# A minibinder on the strands and helix of a Bet v I family protein

The binder covers a surface where strands lie beside a helix in its target, a Bet v I/major latex protein domain-containing protein from Brassicaceae. This patch mixes small nonpolar side chains with lysines and other polar residues.

Target sequence: MATSGTYVTEVPLKGAAEKHYKKWKSENHIFPDAIGHHIKNVTVHEGESDSHGSIRSWNYTWDGKEEVFKEKREVDDENLTLVLRELEGHVMEQLKVFDVIYQFIPKTEDTSSCKITIIWEKRKDEYPEPSTYMKFNKSLIVDMGHHASKA

Starting binder, 90 residues: GMSDEELRKFIDFLLDLLEFGYDYYLDEVGDGDDPEELVNYLVDFVYEYFDDIDDEELIRFVAKELAELFDDEIDEEKVVAIIRAFLENR

Modelled complex:
């Protein structure tokens, strides 16, 4: 029924919020080694790798498929928030809006969470809702969170 | 050691963690047909975050919450035994 919507979930993390934010903002180059079962490659096309307005592509596998997600990002250091606005990629075949927002939130001294928000709009009513991509994003945050906690 | 505020934050996070892990298991790992498998998963999941929970009161709190997730289909004492076995074999 809905042609547009917003998914929200919150993923618990071990470690300080700033540590996880730094990984997702500034350290994408380690992702193929850290979580290579999902992330095969990350390529920065425009801007500095950790800057507001930079553009990069993610080559990833999910649900047996290899796909690409090209995003222009907004960086908000004050709120430990990254907004990844999809410019093109496999998901845009069925969606005209697909934005992923990660906000890292302190909880205890050594724990935090990532609030994942996905804003989406379908190109046609008959296309399925993109709920599988919330599952994917949860898996990425969980897996990268486990890798970061080992450091 | 822990202040009342610190303890409350810890308990709140632990409850959020259990709820997340339960939902994550059902979405990504299994289908909930084997309660003991799910309990073992959740114990492992909790201890990924808190590898030093060996206090009897906290172990029993975790076990109680896990048993309640299954409408007591798995006895709390069984869950305590699972947690203790997990801790002995880490």
């Amino acid at each position: 029924m809905a042609t547009s919507g917003t998914y929200v979930t919150e993923v618990p993390l071990k470690g300080a919020a700033e540590k996880h934010y730094k990984k997702w903002k500034s350290e994408n180059h380690i992702f193929p080694d850290a979580i290579g079962h999902h992330i095969k490659n990350v390529t920065v096309h425009e801007g500095e790798s950790d800057s507001h307005g930079s553009i990069r592509s993610w080559n990833y596998t999910w649900d047996g498929k290899e796909e690409v997600f090209k995003e222009k990002r907004e960086v908000d250091d004050e709120n430990l928030t990254l907004v990844l606005r999809e410019l093109e990629g496999h998901v845009m075949e069925q969606l005209k809006v697909f934005d992923v927002i990660y906000q890292f939130i302190p909880k205890t001294e050594d724990t935090s969470s990532c609030k994942i928000t996905i804003i989406w709009e379908k190109r046609k009513d008959e296309y399925p809702e993109p709920s599988t991509y919330m599952k994917f994003n949860k898996s990425l945050i969980v897996d990268m969170g486990h890798h970061a906690s080992k450091a | 050691g822990m202040s009342d505020e610190e303890l409350r934050k810890f308990i709140d996070f632990l409850l959020d963690l259990l709820e997340f892990g339960y939902d994550y298991y059902l979405d990504e790992v299994g289908d909930g047909d084997d309660p003991e498998e799910l309990v073992n998963y959740l114990v492992d999941f909790v201890y990924e975050y808190f590898d030093d929970i060996d206090d009897e009161e906290l172990i029993r709190f975790v076990a109680k919450e896990l048993a309640e997730l299954f409408d007591d289909e798995i006895d709390e004492e069984k869950v305590v035994a699972i947690i203790r076995a997990f801790l002995e074999n880490r």

At the start, the binder's first helix lays Phe13, Leu17 and Phe20 around the target's Pro12, while its Tyr24 and Asp27 reach the target's helix. The binder's Tyr49 and Phe50 lie against the strands. All structures here, and all verdicts on whether binding rises, falls or holds, come from computation and not experiment. Each step makes swaps in the best design so far and is compared with it.

## The binder's first helix and the strands

Step 1 swaps aspartate 16 to serine. The aspartate only grazes the target's Pro12. The variant ranks about level with the start and is not kept. Ser16 makes no lasting contact, which suggests that the aspartate contributes little.

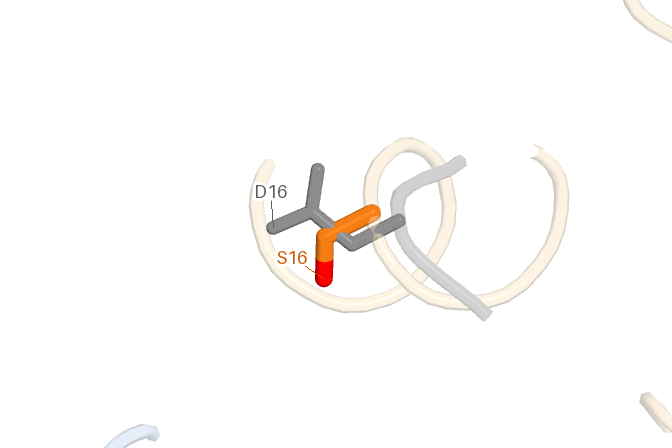
Aspartate 16 to serine, with the old side chain gray and the new one orange; target residues, blue in these close-ups, are too distant to appear here. Here and below, any dashes link polar atoms that lie close in one sampled model; only those that persist from model to model count as bonds in the text.

Step 2 changes phenylalanine 13 to asparagine, aspartate 27 to glutamine, glutamate 28 to tryptophan and phenylalanine 50 to serine. On the target, the first phenylalanine touches Pro12, Lys107 and Thr111, and the second touches Thr111. The aspartate forms a salt bridge with Lys138, and the glutamate brushes Trp62, Lys135 and Ser139. The variant is expected to be a far weaker binder and is dropped. It finds no reliable placement, plausibly because two rings and a charge pair disappear together.

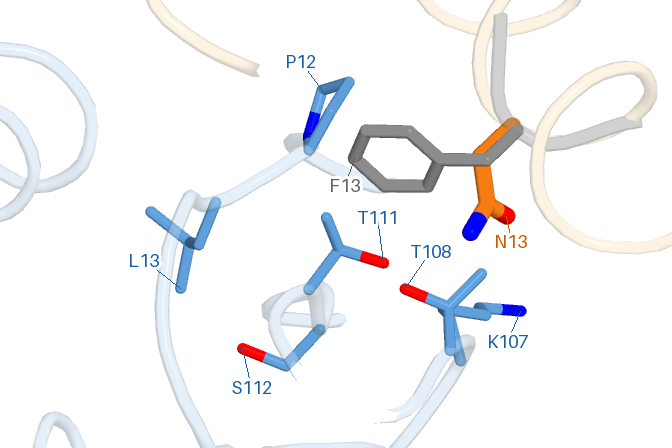
Phenylalanine 13 to asparagine, overlaid near the target's Pro12, Lys107 and Thr111.

Step 3 changes aspartate 16 to leucine, again at the fringe of the target's Pro12. This is predicted to improve binding and becomes the best design so far. Leu16 rests against the target's Glu10 and Pro12, and the binder's Glu48 gains a hydrogen bond to the target's His146. Leucine probably succeeds by covering the proline ring and the carbon stem of the glutamate, which neither short polar residue does.

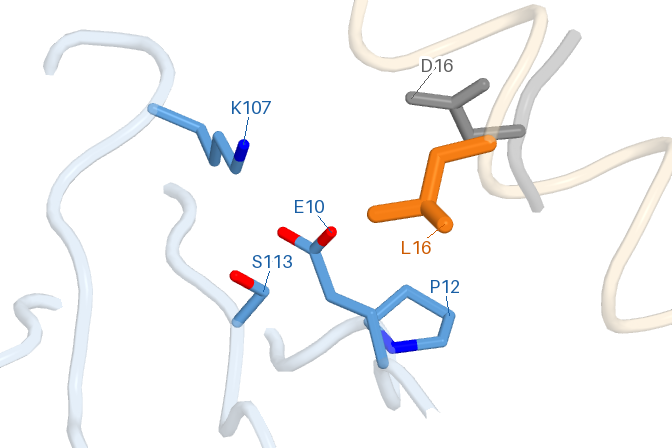
Aspartate 16 to leucine, beside the target's Glu10, Pro12, Lys107 and Ser113.

## The binder's fourth helix

Step 4 swaps leucine 87 to isoleucine, at a position with no lasting target contact. Predicted binding is essentially unchanged, and leucine stays. Ile87 is also out of contact. The bond from the binder's Glu48 to the target's His146 disappears, so it probably matters little.

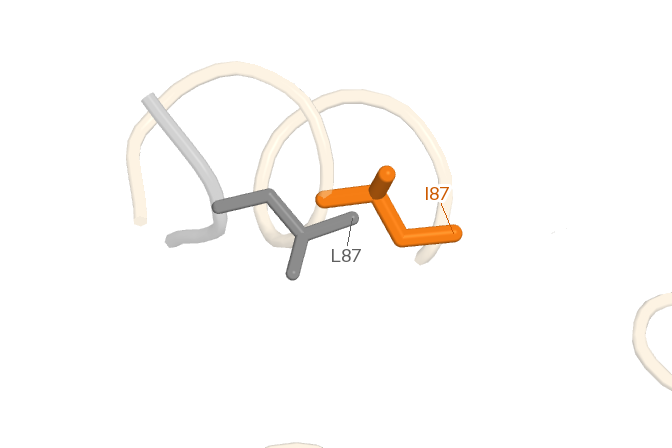
Leucine 87 to isoleucine, with no target residue near enough to draw.

## The aromatic face

Step 5 changes leucine 16 to phenylalanine, phenylalanine 20 to tyrosine, phenylalanine 45 to tyrosine and phenylalanine 50 to leucine. In that order, the old residues touch the target at Glu10 and Pro12; at Val11, Pro12 and Val142; faintly at Pro12; and at Thr111. The variant scores far below the best design so far and is discarded.

The binder now sits differently. Its Phe16 meets the target's Lys138, Tyr20 hydrogen-bonds to the target's His37, His38 and Asp143, Tyr45 also bonds to that aspartate, and Leu50 is out of contact. These new bonds apparently fail to compensate for leaving the proline.

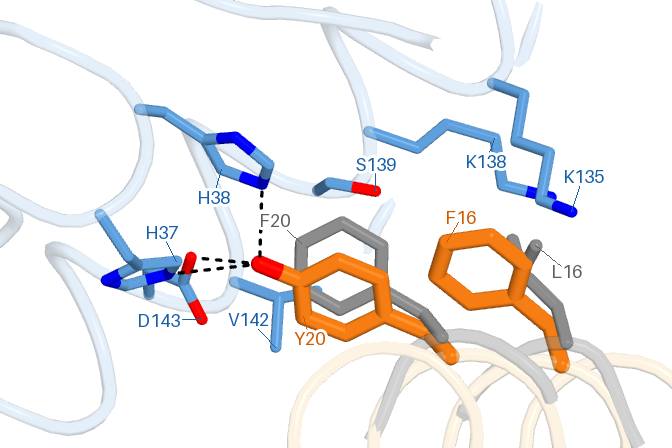
Phenylalanine 20 to tyrosine and leucine 16 to phenylalanine, overlaid near the target's His37, His38, Lys138 and Asp143.

Step 6 pairs tyrosine 24 to tryptophan with tyrosine 49 to phenylalanine. The first tyrosine by now just skims the target's Val142. The second lies on the target's Pro12, Leu13 and Lys14 and hydrogen-bonds to the proline's backbone. The pair is predicted to boost binding, and both swaps are carried forward.

Trp24 spreads over the target's Lys138, Ser139 and Val142, while Phe49 keeps the packing without the hydrogen bond. The binder's Glu48 trades its bond to the target's His146 for a backbone hydrogen bond with Lys14. Broader coverage of the helix is a plausible cause, but neither swap is tested alone.

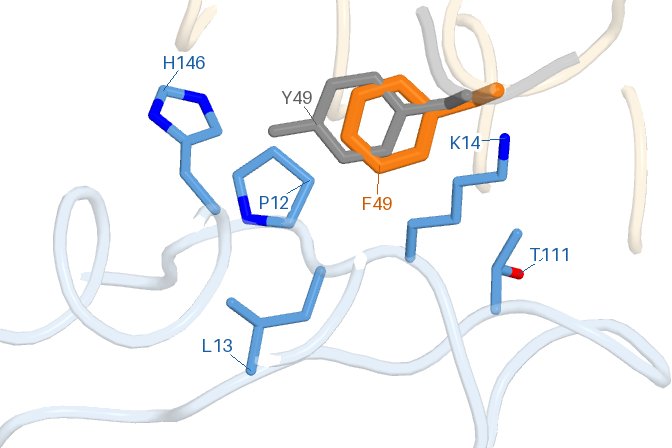
Tyrosine 49 to phenylalanine, beside the target's Pro12, Leu13 and Lys14.

Step 7 changes phenylalanine 45 to arginine and phenylalanine 50 to tryptophan. The first ring now sits on the target's Pro12, and the second on its Thr108 and Thr111. The variant ranks much lower and is set aside. Arg45 has no stable contact, and Trp50 lies against the target's Lys14 instead of the threonines. Added charge, added bulk or both may be responsible.

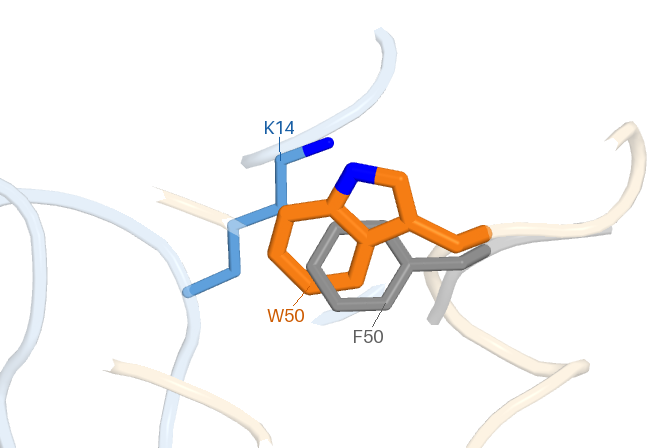
Phenylalanine 50 to tryptophan, overlaid near the target's Lys14.

Step 8 swaps phenylalanine 20 to serine, aspartate 27 to glutamate, phenylalanine 50 to alanine and phenylalanine 70 to leucine. The binder's Phe20 spans the target's Val11, Pro12, Lys138 and Val142, and its Phe50 covers the two threonines. Its Asp27 only grazes the target's Lys138, and Phe70 makes no contact. The set is predicted to impair binding severely and is not kept.

None of the new residues holds a contact, and the binder shifts. Its Trp24 leaves the target's Val142, and its Glu48 and Phe49 leave the target's Lys14. Shrinking two interface rings likely removes too much support.

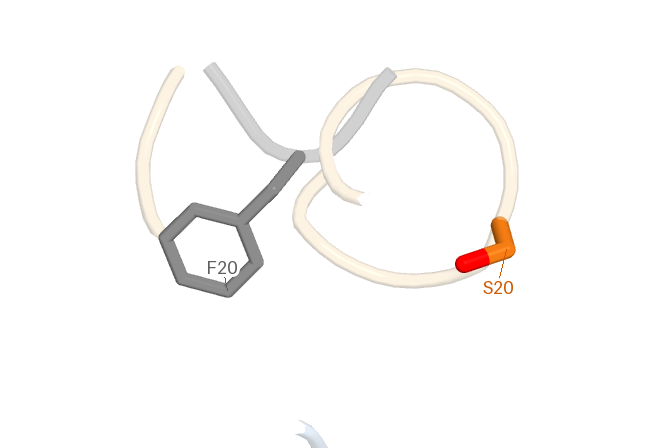
Phenylalanine 20 to serine in overlay, with no target residue near enough to draw.

## The threonine edge and the proline

Step 9 changes only phenylalanine 50 to methionine, replacing the ring on the target's Thr108 and Thr111. The variant scores about the same, so phenylalanine remains. Met50 just brushes the target's Thr108, while the binder's Lys9 gains contact with the target's Lys107. This ring therefore seems replaceable, a caution against blaming position 50 alone for earlier losses.

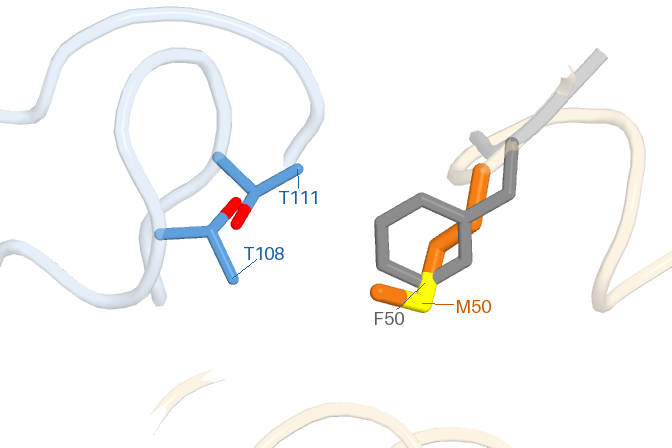
Phenylalanine 50 to methionine, beside the target's Thr108 and Thr111.

Step 10 swaps phenylalanine 13 to threonine and phenylalanine 49 to aspartate. Both rings touch the target's Pro12, the first also reaching Lys107 and Thr111, the second Leu13 and Lys14. The pair is predicted to diminish binding sharply and is dropped. The complex cannot be modelled with confidence, probably because small polar groups cannot replace the nonpolar cover around the proline.

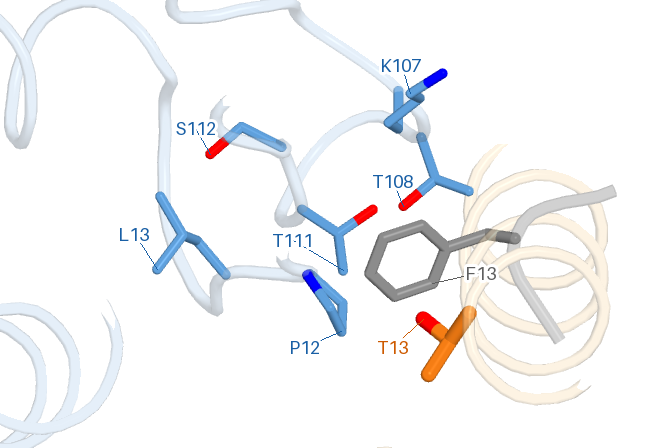
Phenylalanine 13 to threonine, overlaid near the target's Pro12, Lys107 and Thr111.

Step 11 changes leucine 16 to serine, at the contact with the target's Glu10 and Pro12. The variant is expected to be a weaker binder, so leucine stays. Ser16 holds no contact, and the backbone bond to the target's Lys14 passes from the binder's Glu48 to its Phe49. Serine matched aspartate earlier but falls short of leucine, supporting the value of nonpolar packing here.

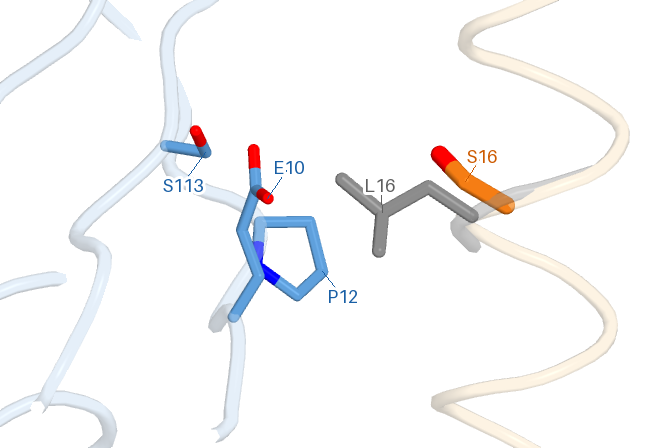
Leucine 16 to serine, beside the target's Glu10, Pro12 and Ser113.

Step 12 combines phenylalanine 50 to methionine with glutamate 68 to lysine. The ring covers the target's two threonines, while the glutamate makes no contact. The ranking hardly moves, and neither swap is kept. Met50 again skims the target's Thr108, and Lys68 stays clear, which likely explains why the charge reversal is tolerated.

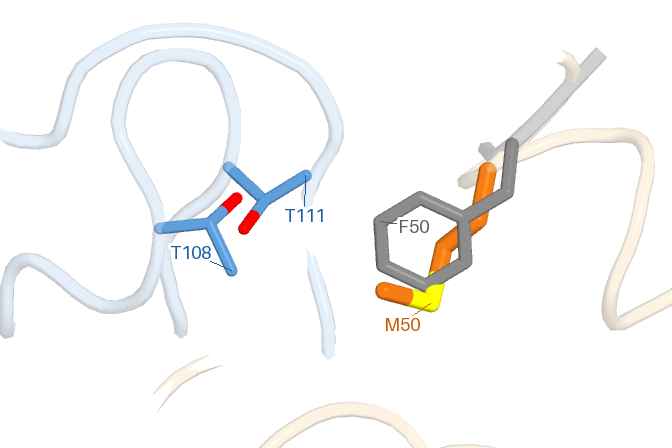
Phenylalanine 50 to methionine in the double swap, beside the target's Thr108 and Thr111.

## The target's helix and neighboring strand

Step 13 changes glycine 1 to serine, aspartate 27 to serine, valine 29 to tyrosine and leucine 66 to isoleucine. Only the aspartate touches the target, lightly, at Lys138. The variant scores above the best design so far and replaces it. Ser27 grazes the target's Lys135, and the other three make no lasting contact. The contacts do not explain the gain.

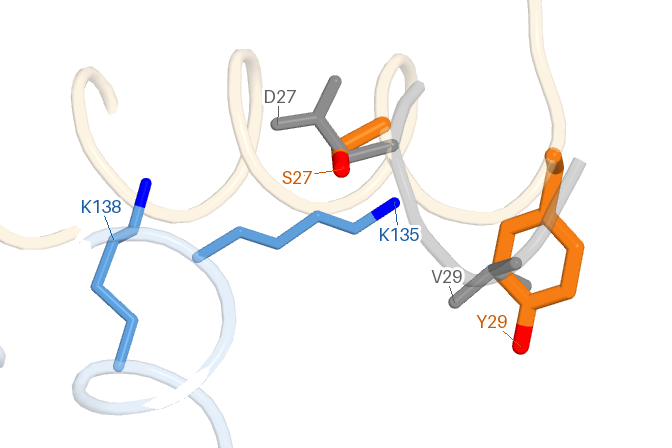
Aspartate 27 to serine and valine 29 to tyrosine, with the target's Lys135 and Lys138.

Step 14 swaps phenylalanine 20 to tryptophan, where the ring bridges the target's Val11, Pro12 and Val142. The variant ranks lower, and phenylalanine stays. Trp20 reaches the target's Glu10, Val11, Pro12 and Lys138 but misses Val142, while the binder's Trp24 loses the target's Lys138 and Ser139. The larger ring seems to gain ground at its neighbor's expense.

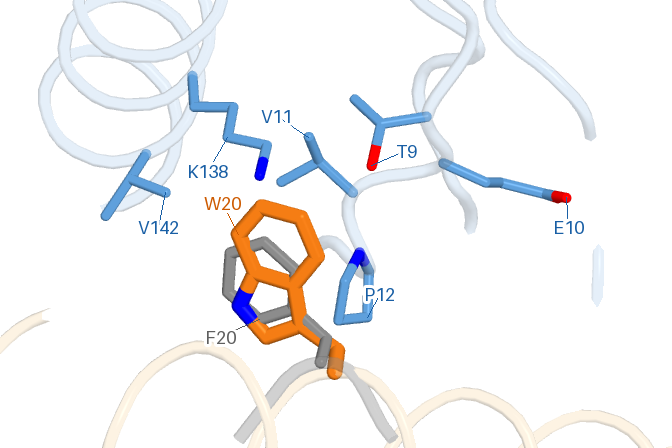
Phenylalanine 20 to tryptophan, among the target's Glu10, Val11, Pro12, Lys138 and Val142.

Step 15 changes leucine 16 to arginine and phenylalanine 49 to histidine. The leucine lies on the target's Glu10 and Pro12, and the ring on its Pro12, Leu13 and Lys14. The variant is expected to be a much weaker binder and is discarded. No dependable placement emerges, again suggesting that polar groups suit the proline's surroundings poorly, though either swap could dominate.

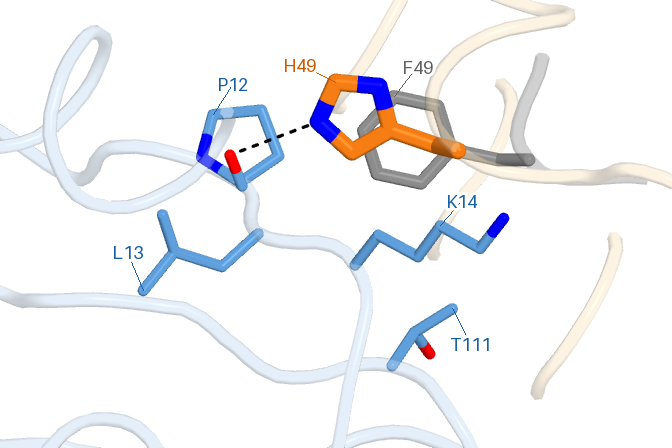
Phenylalanine 49 to histidine, beside the target's Pro12, Leu13 and Lys14.

## The whole interface

The best design overall comes from step 13 and carries the swaps of steps 3, 6 and 13. It ranks far higher than the start, and its interface is predicted with confidence.

Final binder: SMSDEELRKFIDFLLLLLEFGYDWYLSEYGDGDDPEELVNYLVDFVYEFFDDIDDEELIRFVAKEIAELFDDEIDEEKVVAIIRAFLENR

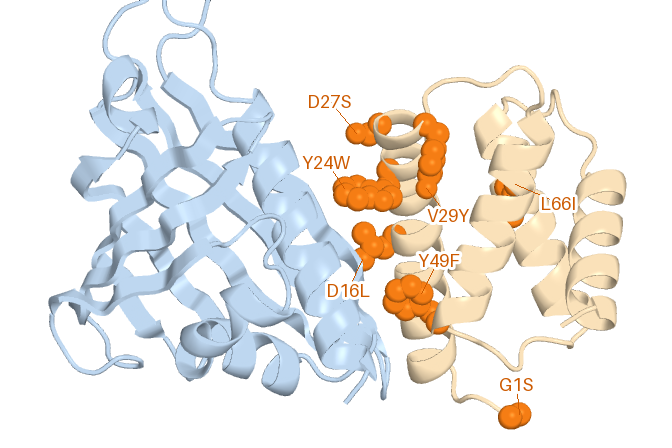
The final complex, with the target pale blue, the binder pale orange and side chains that differ from the start as orange spheres.

The predictions favor a nonpolar collar around the target's Pro12, built from the binder's Phe13, Leu16, Leu17, Phe20, Phe45 and Phe49. Single swaps support leucine over aspartate or serine at binder position 16, and phenylalanine over tryptophan at 20. Tryptophan at 24, covering the target's helix, is favored together with phenylalanine at 49, next to the backbone bond between the binder's Glu48 and the target's Lys14.

The edges look more forgiving: binder position 50 accepts phenylalanine or methionine, and the starting salt bridge from position 27 appears dispensable. The predictions argue against putting small polar or charged side chains in the collar, crowding position 20, or trading the proline's cover for hydrogen bonds elsewhere.